# Mutating a minibinder against the epsilon subunit of DNA polymerase III

The target is the epsilon subunit of DNA polymerase III from Erwiniaceae, possibly a single domain of it.

Target sequence: MISSVATCRAKKWVEKQMVIIDTETTGLGDDAEIIEVAALRCDGKIMLNTLVKPLKPIPVSATAIHGITNEMIANAPSWPEVIGQLILAAGSDDFLAYNSAFDARLIKQTTYEHYGVISVLFERFHERHCCVMDAYAMYRGIKKGDGYKKHKLIDAAEHEGVVIEGSAHRALSDCLLTLELIKVMAKGDGHE

Starting binder sequence: MTERQRMYARGLGYVIFLFYLNGMSEEEAYREGKEYFMEEYGVSEEEADEAVETVRKMVEEARQ

The two are predicted to dock like this:
Amino acid sequence: MISSVATCRAKKWVEKQMVIIDTETTGLGDDAEIIEVAALRCDGKIMLNTLVKPLKPIPVSATAIHGITNEMIANAPSWPEVIGQLILAAGSDDFLAYNSAFDARLIKQTTYEHYGVISVLFERFHERHCCVMDAYAMYRGIKKGDGYKKHKLIDAAEHEGVVIEGSAHRALSDCLLTLELIKVMAKGDGHE
Amino acid sequence: MTERQRMYARGLGYVIFLFYLNGMSEEEAYREGKEYFMEEYGVSEEEADEAVETVRKMVEEARQ
């Protein structure tokens, strides 16, 4: 059953103490930069939680989503001052993220903006990811086209009864929510 | 962050790039880190040794 595949993956993620990453950004496009990053190990240890000063100002439309303002990041570390800690936090395994292709892309393009083409070996880091959203889609098992229906993080949390206090759209909060979904999947009581 | 803390954080990134991602031995990566501090920040050899030791402690603490 497809839900048992998701359960098996979630159990391995917890057993290996893999690290969940979440980012907030200046936007969704190819000129966007990371402005917040959190890394949370599956045992609940916060490995990193920091704002990041971008090269370009945060547009109002991004602030409307996550609440992060240009004043808040004025004295934050820049990406070169964060990426080492992020790589060290994630360790030798793939990182986990909810819709991880987005975070992988943002890590790549933010790194490229600061390091240029010398980022090829950093590219190996951002290519090593596992998507919790894809696993949760299999856990729910609702067919859609050639795959399974994807669920927004907030909708998945509501469906599973995961309580979220405080600031949605902030990196650590979304990491904590993602961890709770991993735990739900790992318990594996079978949604069919 | 102080300017010195920013220097250490950038040095950490450089060293981590070398041994986690490029497969360099840790000892080689720390030697390259020392050269990085001297070349990029113009610090003395003695100051670079102190910076490398700080970065080494950061790595060790993260492993605990």

Every structure and binding outcome here is a prediction, with no laboratory measurement behind it.

## 1. Tyr20→Leu

Tyr20, in the binder's first helix, rests against the target's Leu88. With Tyr20→Leu, the design is a far poorer predicted binder and cannot be placed reliably on the target. Leucine keeps the nonpolar character but changes the shape and reach of the side chain, so hydrophobicity alone seems insufficient here.

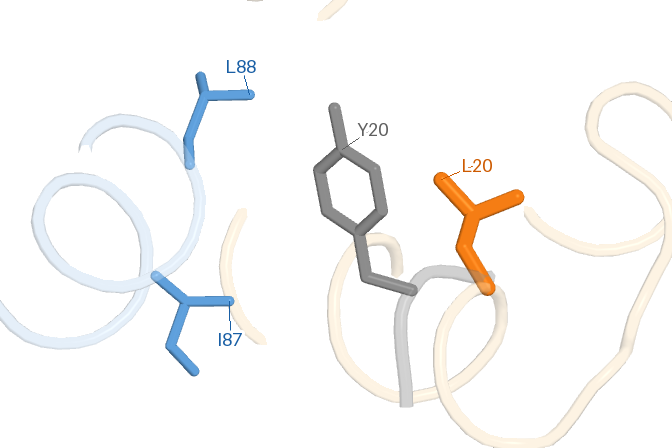
Tyr20→Leu, laid onto the earlier pose near target Ile87 and Leu88, with the old side chain gray, the new one orange and target residues blue. Here and below, any dashes link polar atoms that lie close in one sampled model; the text goes by what most predictions agree on, which may be fewer bonds.

## 2. Ala62→Val

Ala62, near the end of the binder's third helix, also touches the target's Leu88. Ala62→Val ranks better and becomes the best design so far. Valine has the same partner, and its extra methyl groups probably cover a little more of that leucine.

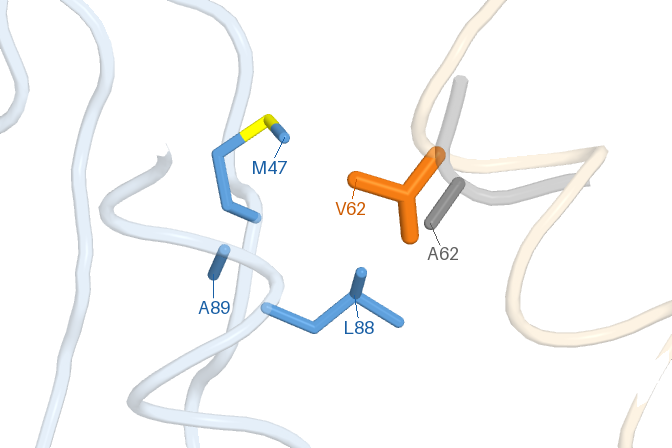
Ala62→Val beside target Met47, Leu88 and Ala89.

## 3. Glu39→Arg + Thr54→Val

Neither Glu39, in the binder's second helix, nor Thr54, in its third, has a steady target contact. The predicted effect of mutating both is strongly negative, and no dependable pose emerges. The contacts do not explain this. Reversing the charge at position 39 could disturb the binder's own electrostatics, but the pair leaves the cause open.

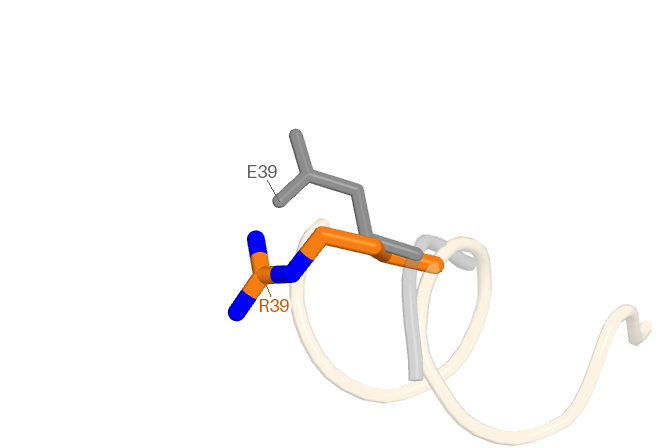
Glu39→Arg, with no target residue near enough to draw.

## 4. Phe17→Ala + Thr54→Val

The binder's Phe17, in the first helix, lies against target Leu121 and Phe122, while Thr54 is off the interface. This mutant far outperforms the best design so far in silico, and both mutations are carried forward.

Ala17 still touches both target residues, and Val54 touches none. The binder's Asn22 now meets Leu121 and hydrogen-bonds to its backbone. Removing the ring may let the helix settle closer, although neither mutation is tested alone. Since Val54 is acceptable here, Arg39 becomes the likelier culprit in mutant 3.

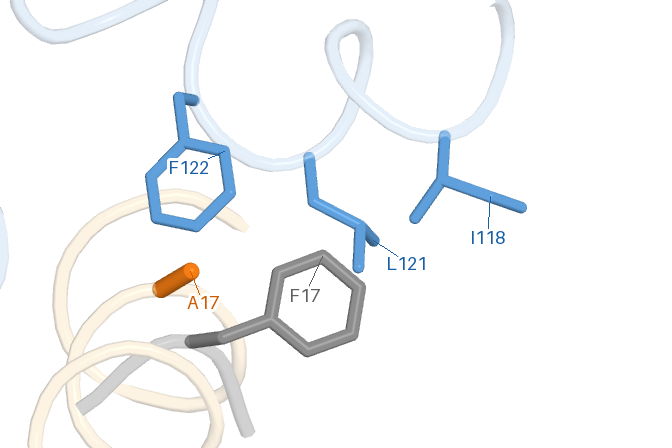
Phe17→Ala facing target Ile118, Leu121 and Phe122.

## 5. Phe37→Val

Phe37 sits in the binder's second helix and makes no lasting contact with the target. Phe37→Val ranks far worse. Valine does not reach the target either, yet the binder's Arg10 loses its hydrogen bond to target Ser78 and its packing against Glu81. The phenylalanine may support the helical bundle, and so help position the binding helix.

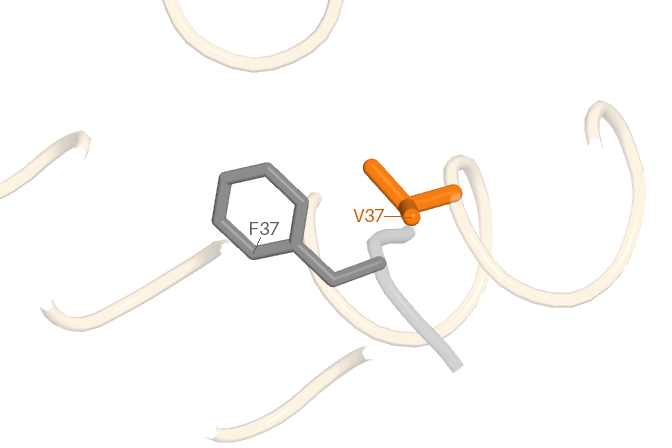
Phe37→Val, with no target residue within drawing range.

## 6. Leu12→Ile + Val62→Leu

Leu12, in the binder's first helix, lies across target Gly84, Gln85 and Leu88, and Val62 touches Leu88 too. The double mutant underperforms in silico.

Ile12 has no steady partner, and Leu62 meets Gln85 instead of Leu88. Binder Met1 and Arg6 let go of target Pro77 and Glu81, while Arg10 picks up target His114 and Tyr115. Either isoleucine's branching near the backbone or the longer side chain at 62 could be unseating the binder.

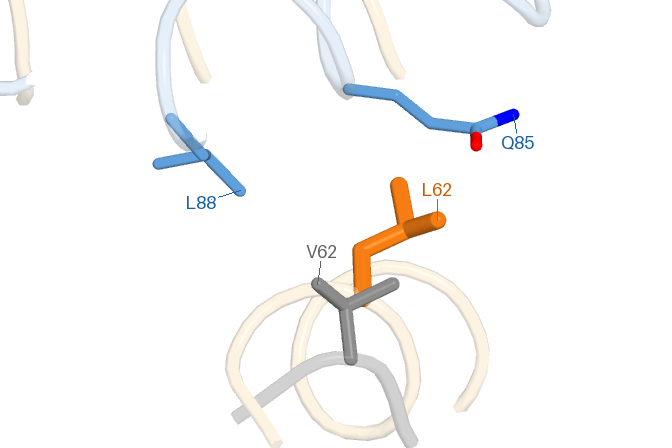
Val62→Leu near target Gln85 and Leu88, with the old binder laid onto the new pose.

## 7. Leu21→Phe

The binder's Leu21, in the first helix, sits among target Ile87, Phe122, Arg124 and Phe125. Leu21→Phe leaves the ranking essentially unchanged and is not kept. The ring retains these contacts except for Phe122, suggesting that the site accommodates extra bulk without rewarding it.

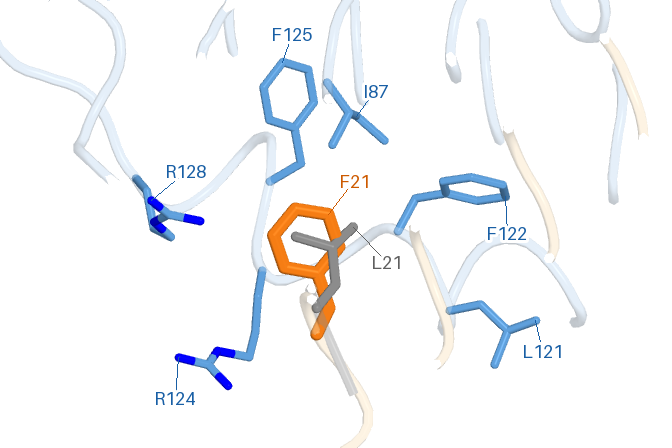
Leu21→Phe among target Ile87, Leu121, Phe122, Arg124, Phe125 and Arg128.

## 8. Arg6→Gln + Tyr20→Glu

Arg6, early in the binder's first helix, forms a salt bridge with target Glu81, and Tyr20 now covers Ile87 and Leu88. Changing both gives a poorer predicted binder.

Gln6 makes no steady contact, whereas Glu20 keeps the tyrosine's partners. The pose shifts: binder Arg10 leaves target Ser78 and its packing with Glu81 for His114 and Tyr115, and binder Tyr14 reaches target Ile118. Losing an ion pair and placing a carboxylate against nonpolar side chains are both plausible costs.

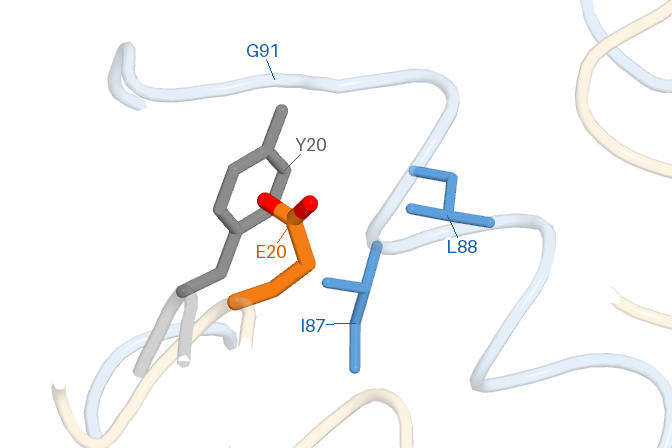
Tyr20→Glu beside target Ile87, Leu88 and Gly91.

## 9. Ala9→Val

Ala9, in the binder's first helix, sits against target Glu81. The predicted effect of Ala9→Val is large and negative. Valine still touches Glu81, and binder Met1 joins it, but Arg10 no longer packs against Glu81 and Leu12 loses target Gln85. I suspect that the branched side chain wedges the helices apart, and valine is also less comfortable in a helix than alanine.

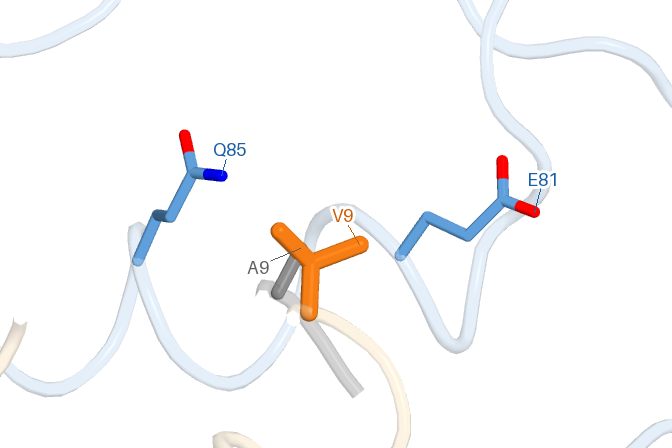
Ala9→Val next to target Glu81 and Gln85.

## 10. Arg10→Tyr + Asn22→Tyr

Both positions lie in the binder's first helix. Arg10 touches target Pro80, hydrogen-bonds to Ser78 and forms a salt bridge with Glu81, while Asn22 bonds to the backbone of Leu121. The double tyrosine mutant ranks far worse.

In a shifted pose, Tyr10 keeps Pro80 and hydrogen-bonds to target His114 and Tyr115. Tyr22 preserves the Leu121 bond and adds Arg124. However, the salt bridges from both position 10 and Arg6 are gone, and the new contacts apparently cannot make up for them.

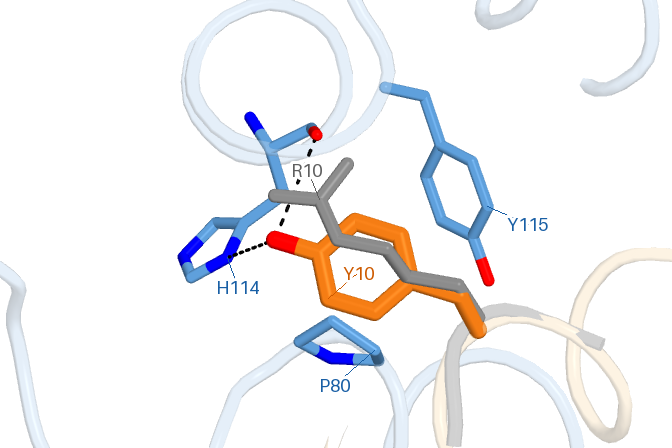
Arg10→Tyr near target Pro80, His114 and Tyr115, with the old binder laid onto the new pose.

## 11. Ile16→Ala

Ile16, midway along the binder's first helix, contacts target Ile87 and Leu88. Ile16→Ala is a better predicted binder and takes over as the best design so far. Alanine retains only Ile87, and binder Asn22 loses its packing against Leu121 while keeping the hydrogen bond. Added contact cannot explain the gain, which may come from relieved crowding or alanine's preference for helices.

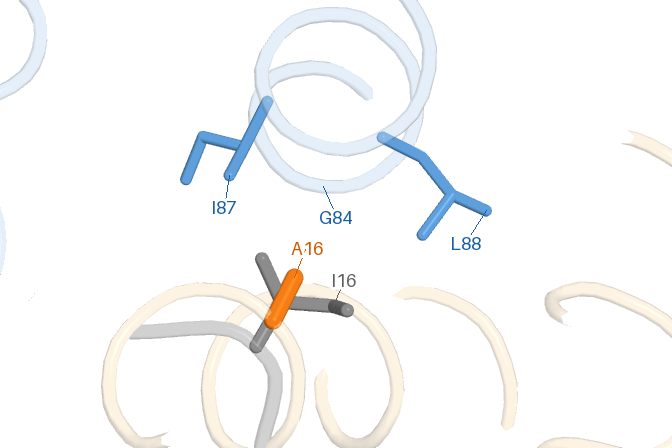
Ile16→Ala facing target Gly84, Ile87 and Leu88.

## 12. Val62→Ala

The binder's Val62 still rests on target Leu88. Returning it to alanine makes no appreciable difference in silico, so valine stays. Ala62 touches Leu88 too, and the backbone of binder Gln64 gains a hydrogen bond to target Lys45. Valine's advantage in mutant 2 therefore seems to depend on the rest of the design.

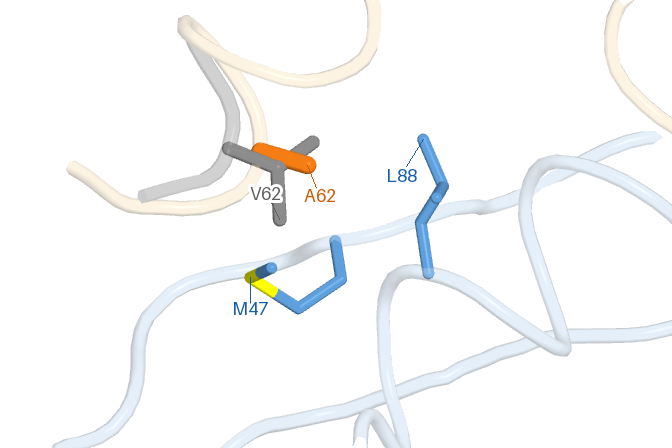
Val62→Ala near target Met47 and Leu88.

## 13. Leu12→Phe + Val62→Leu

Binder Leu12 spans target Gly84, Gln85 and Leu88, sharing the last with Val62. Enlarging both side chains makes the design rank worse. Phe12 and Leu62 keep the same partners, so the contacts offer no explanation, though crowding around Leu88 is possible. Leu62 also appears in mutant 6 and could account for both losses.

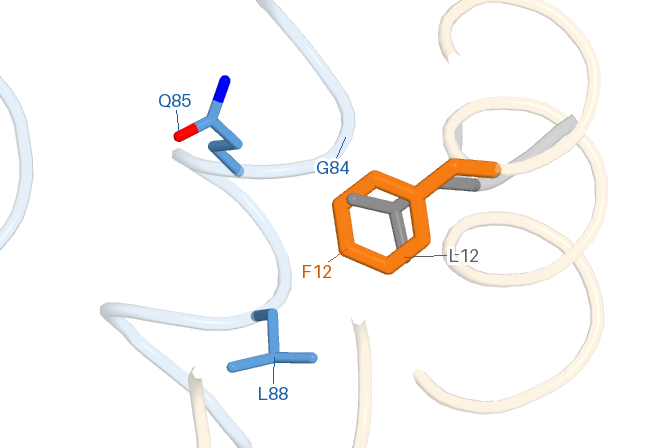
Leu12→Phe over target Gly84, Gln85 and Leu88.

## 14. Ala17→Val + Leu21→Asp

The binder's Ala17 touches target Leu121 and Phe122, and Leu21 contacts Ile87, Phe122, Arg124 and Phe125. The predicted effect of this pair is neutral, and it is not adopted.

Asp21 gives up Ile87 and Phe122 but forms a salt bridge with target Arg128, while Val17 extends to Ile87. Binder Tyr20 also gains Ser92, and Asn22 regains its packing with Leu121. The valine may replace some lost nonpolar contact, with the nearby target arginines making an acid tolerable.

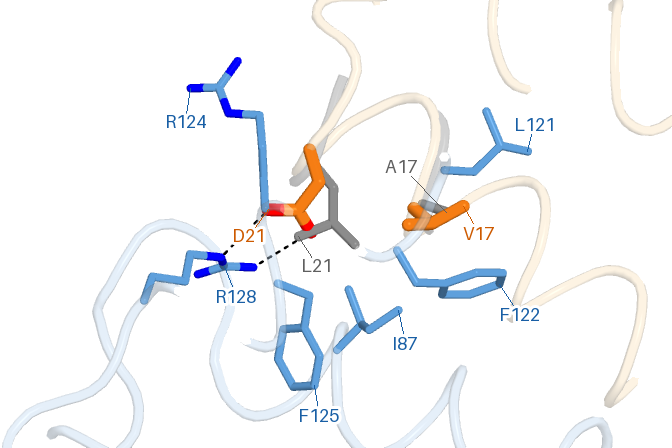
Leu21→Asp and Ala17→Val among target Ile87, Leu121, Phe122, Arg124, Phe125 and Arg128.

## 15. Tyr20→Thr + Asn22→Leu

Binder Tyr20 now reaches target Ile87, Leu88 and Gly91, and Asn22 hydrogen-bonds to the Leu121 backbone. This mutant performs about as well in silico as the best design so far, which stays in place.

Thr20 keeps Ile87 and Gly91, and Leu22 trades the hydrogen bond for nonpolar contact with Leu121. Binder Ala16 moves from Ile87 to Leu88, where Phe19 joins it, and Gln64 bonds to target Lys45. A ring at position 20 thus appears dispensable in this setting, perhaps because its neighbors cover Leu88.

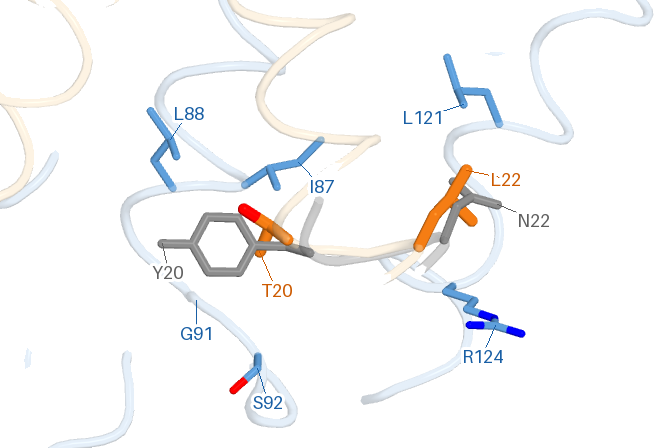
Tyr20→Thr and Asn22→Leu near target Ile87, Leu88, Gly91, Ser92, Leu121 and Arg124.

## 16. Ala16→Asp

The binder's Ala16 lies against target Ile87. Ala16→Asp underperforms badly in silico, leaving no trustworthy model of the complex. Both isoleucine and alanine can occupy this nonpolar spot, whereas aspartate would probably have to bury its charge without a partner.

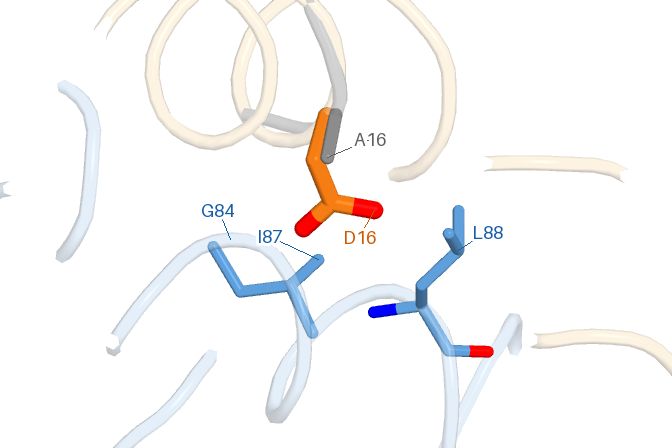
Ala16→Asp, laid onto the earlier pose beside target Gly84, Ile87 and Leu88.

## 17. Arg10→Tyr + Val62→Phe

Binder Arg10 touches target Pro80 and pairs with Glu81, while Val62 meets Leu88. The result of introducing both aromatics is a far poorer predicted binder.

Tyr10 holds only Pro80, although Phe62 spreads over target Met47, Gln85, Leu88 and Ala89. As in mutant 10, a large loss accompanies removal of the Arg10 salt bridge. That points to the arginine, though neither mutant isolates it.

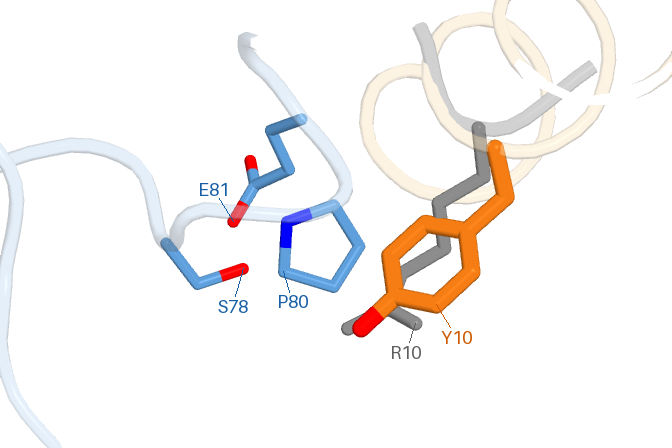
Arg10→Tyr beside target Ser78, Pro80 and Glu81.

## The final design

The best design overall is mutant 11, carrying Ile16→Ala + Phe17→Ala + Thr54→Val + Ala62→Val. It ranks far better than the starting binder, and its interface is predicted with confidence.

Final sequence: MTERQRMYARGLGYVAALFYLNGMSEEEAYREGKEYFMEEYGVSEEEADEAVEVVRKMVEEVRQ

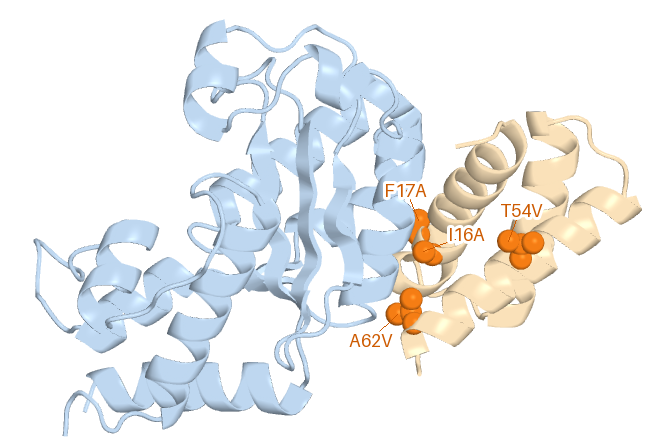
The whole final complex, with the target pale blue, the binder pale orange and side chains that differ from the start as orange spheres.

## What this target wants

The predictions favor a binder helix held by charge at one end and by close nonpolar packing along its length. Binder Arg6 and Arg10 pair with target Glu81, and every mutant replacing either ranks worse, though always alongside another mutation. Between them, position 9 prefers alanine to valine.

Against the target's Gly84, Ile87, Leu88, Leu121 and Phe122, modest side chains do well in the models: leucine at binder position 12, alanine at 16, and alanine or possibly valine at 17. Valine or alanine suits position 62, where larger residues appear only in poorer double mutants.

Position 20 works with tyrosine, or with threonine alongside Leu22, but fares badly with leucine in the starting design. Position 21 is more forgiving, accepting leucine, phenylalanine or, together with Val17, an aspartate that reaches target Arg128.

The predictions argue against a charge at 16, extra bulk at 9, and trading the Glu81 salt bridges for aromatic contacts. They also favor keeping binder Phe37, and probably Glu39, although neither has a steady contact with the target.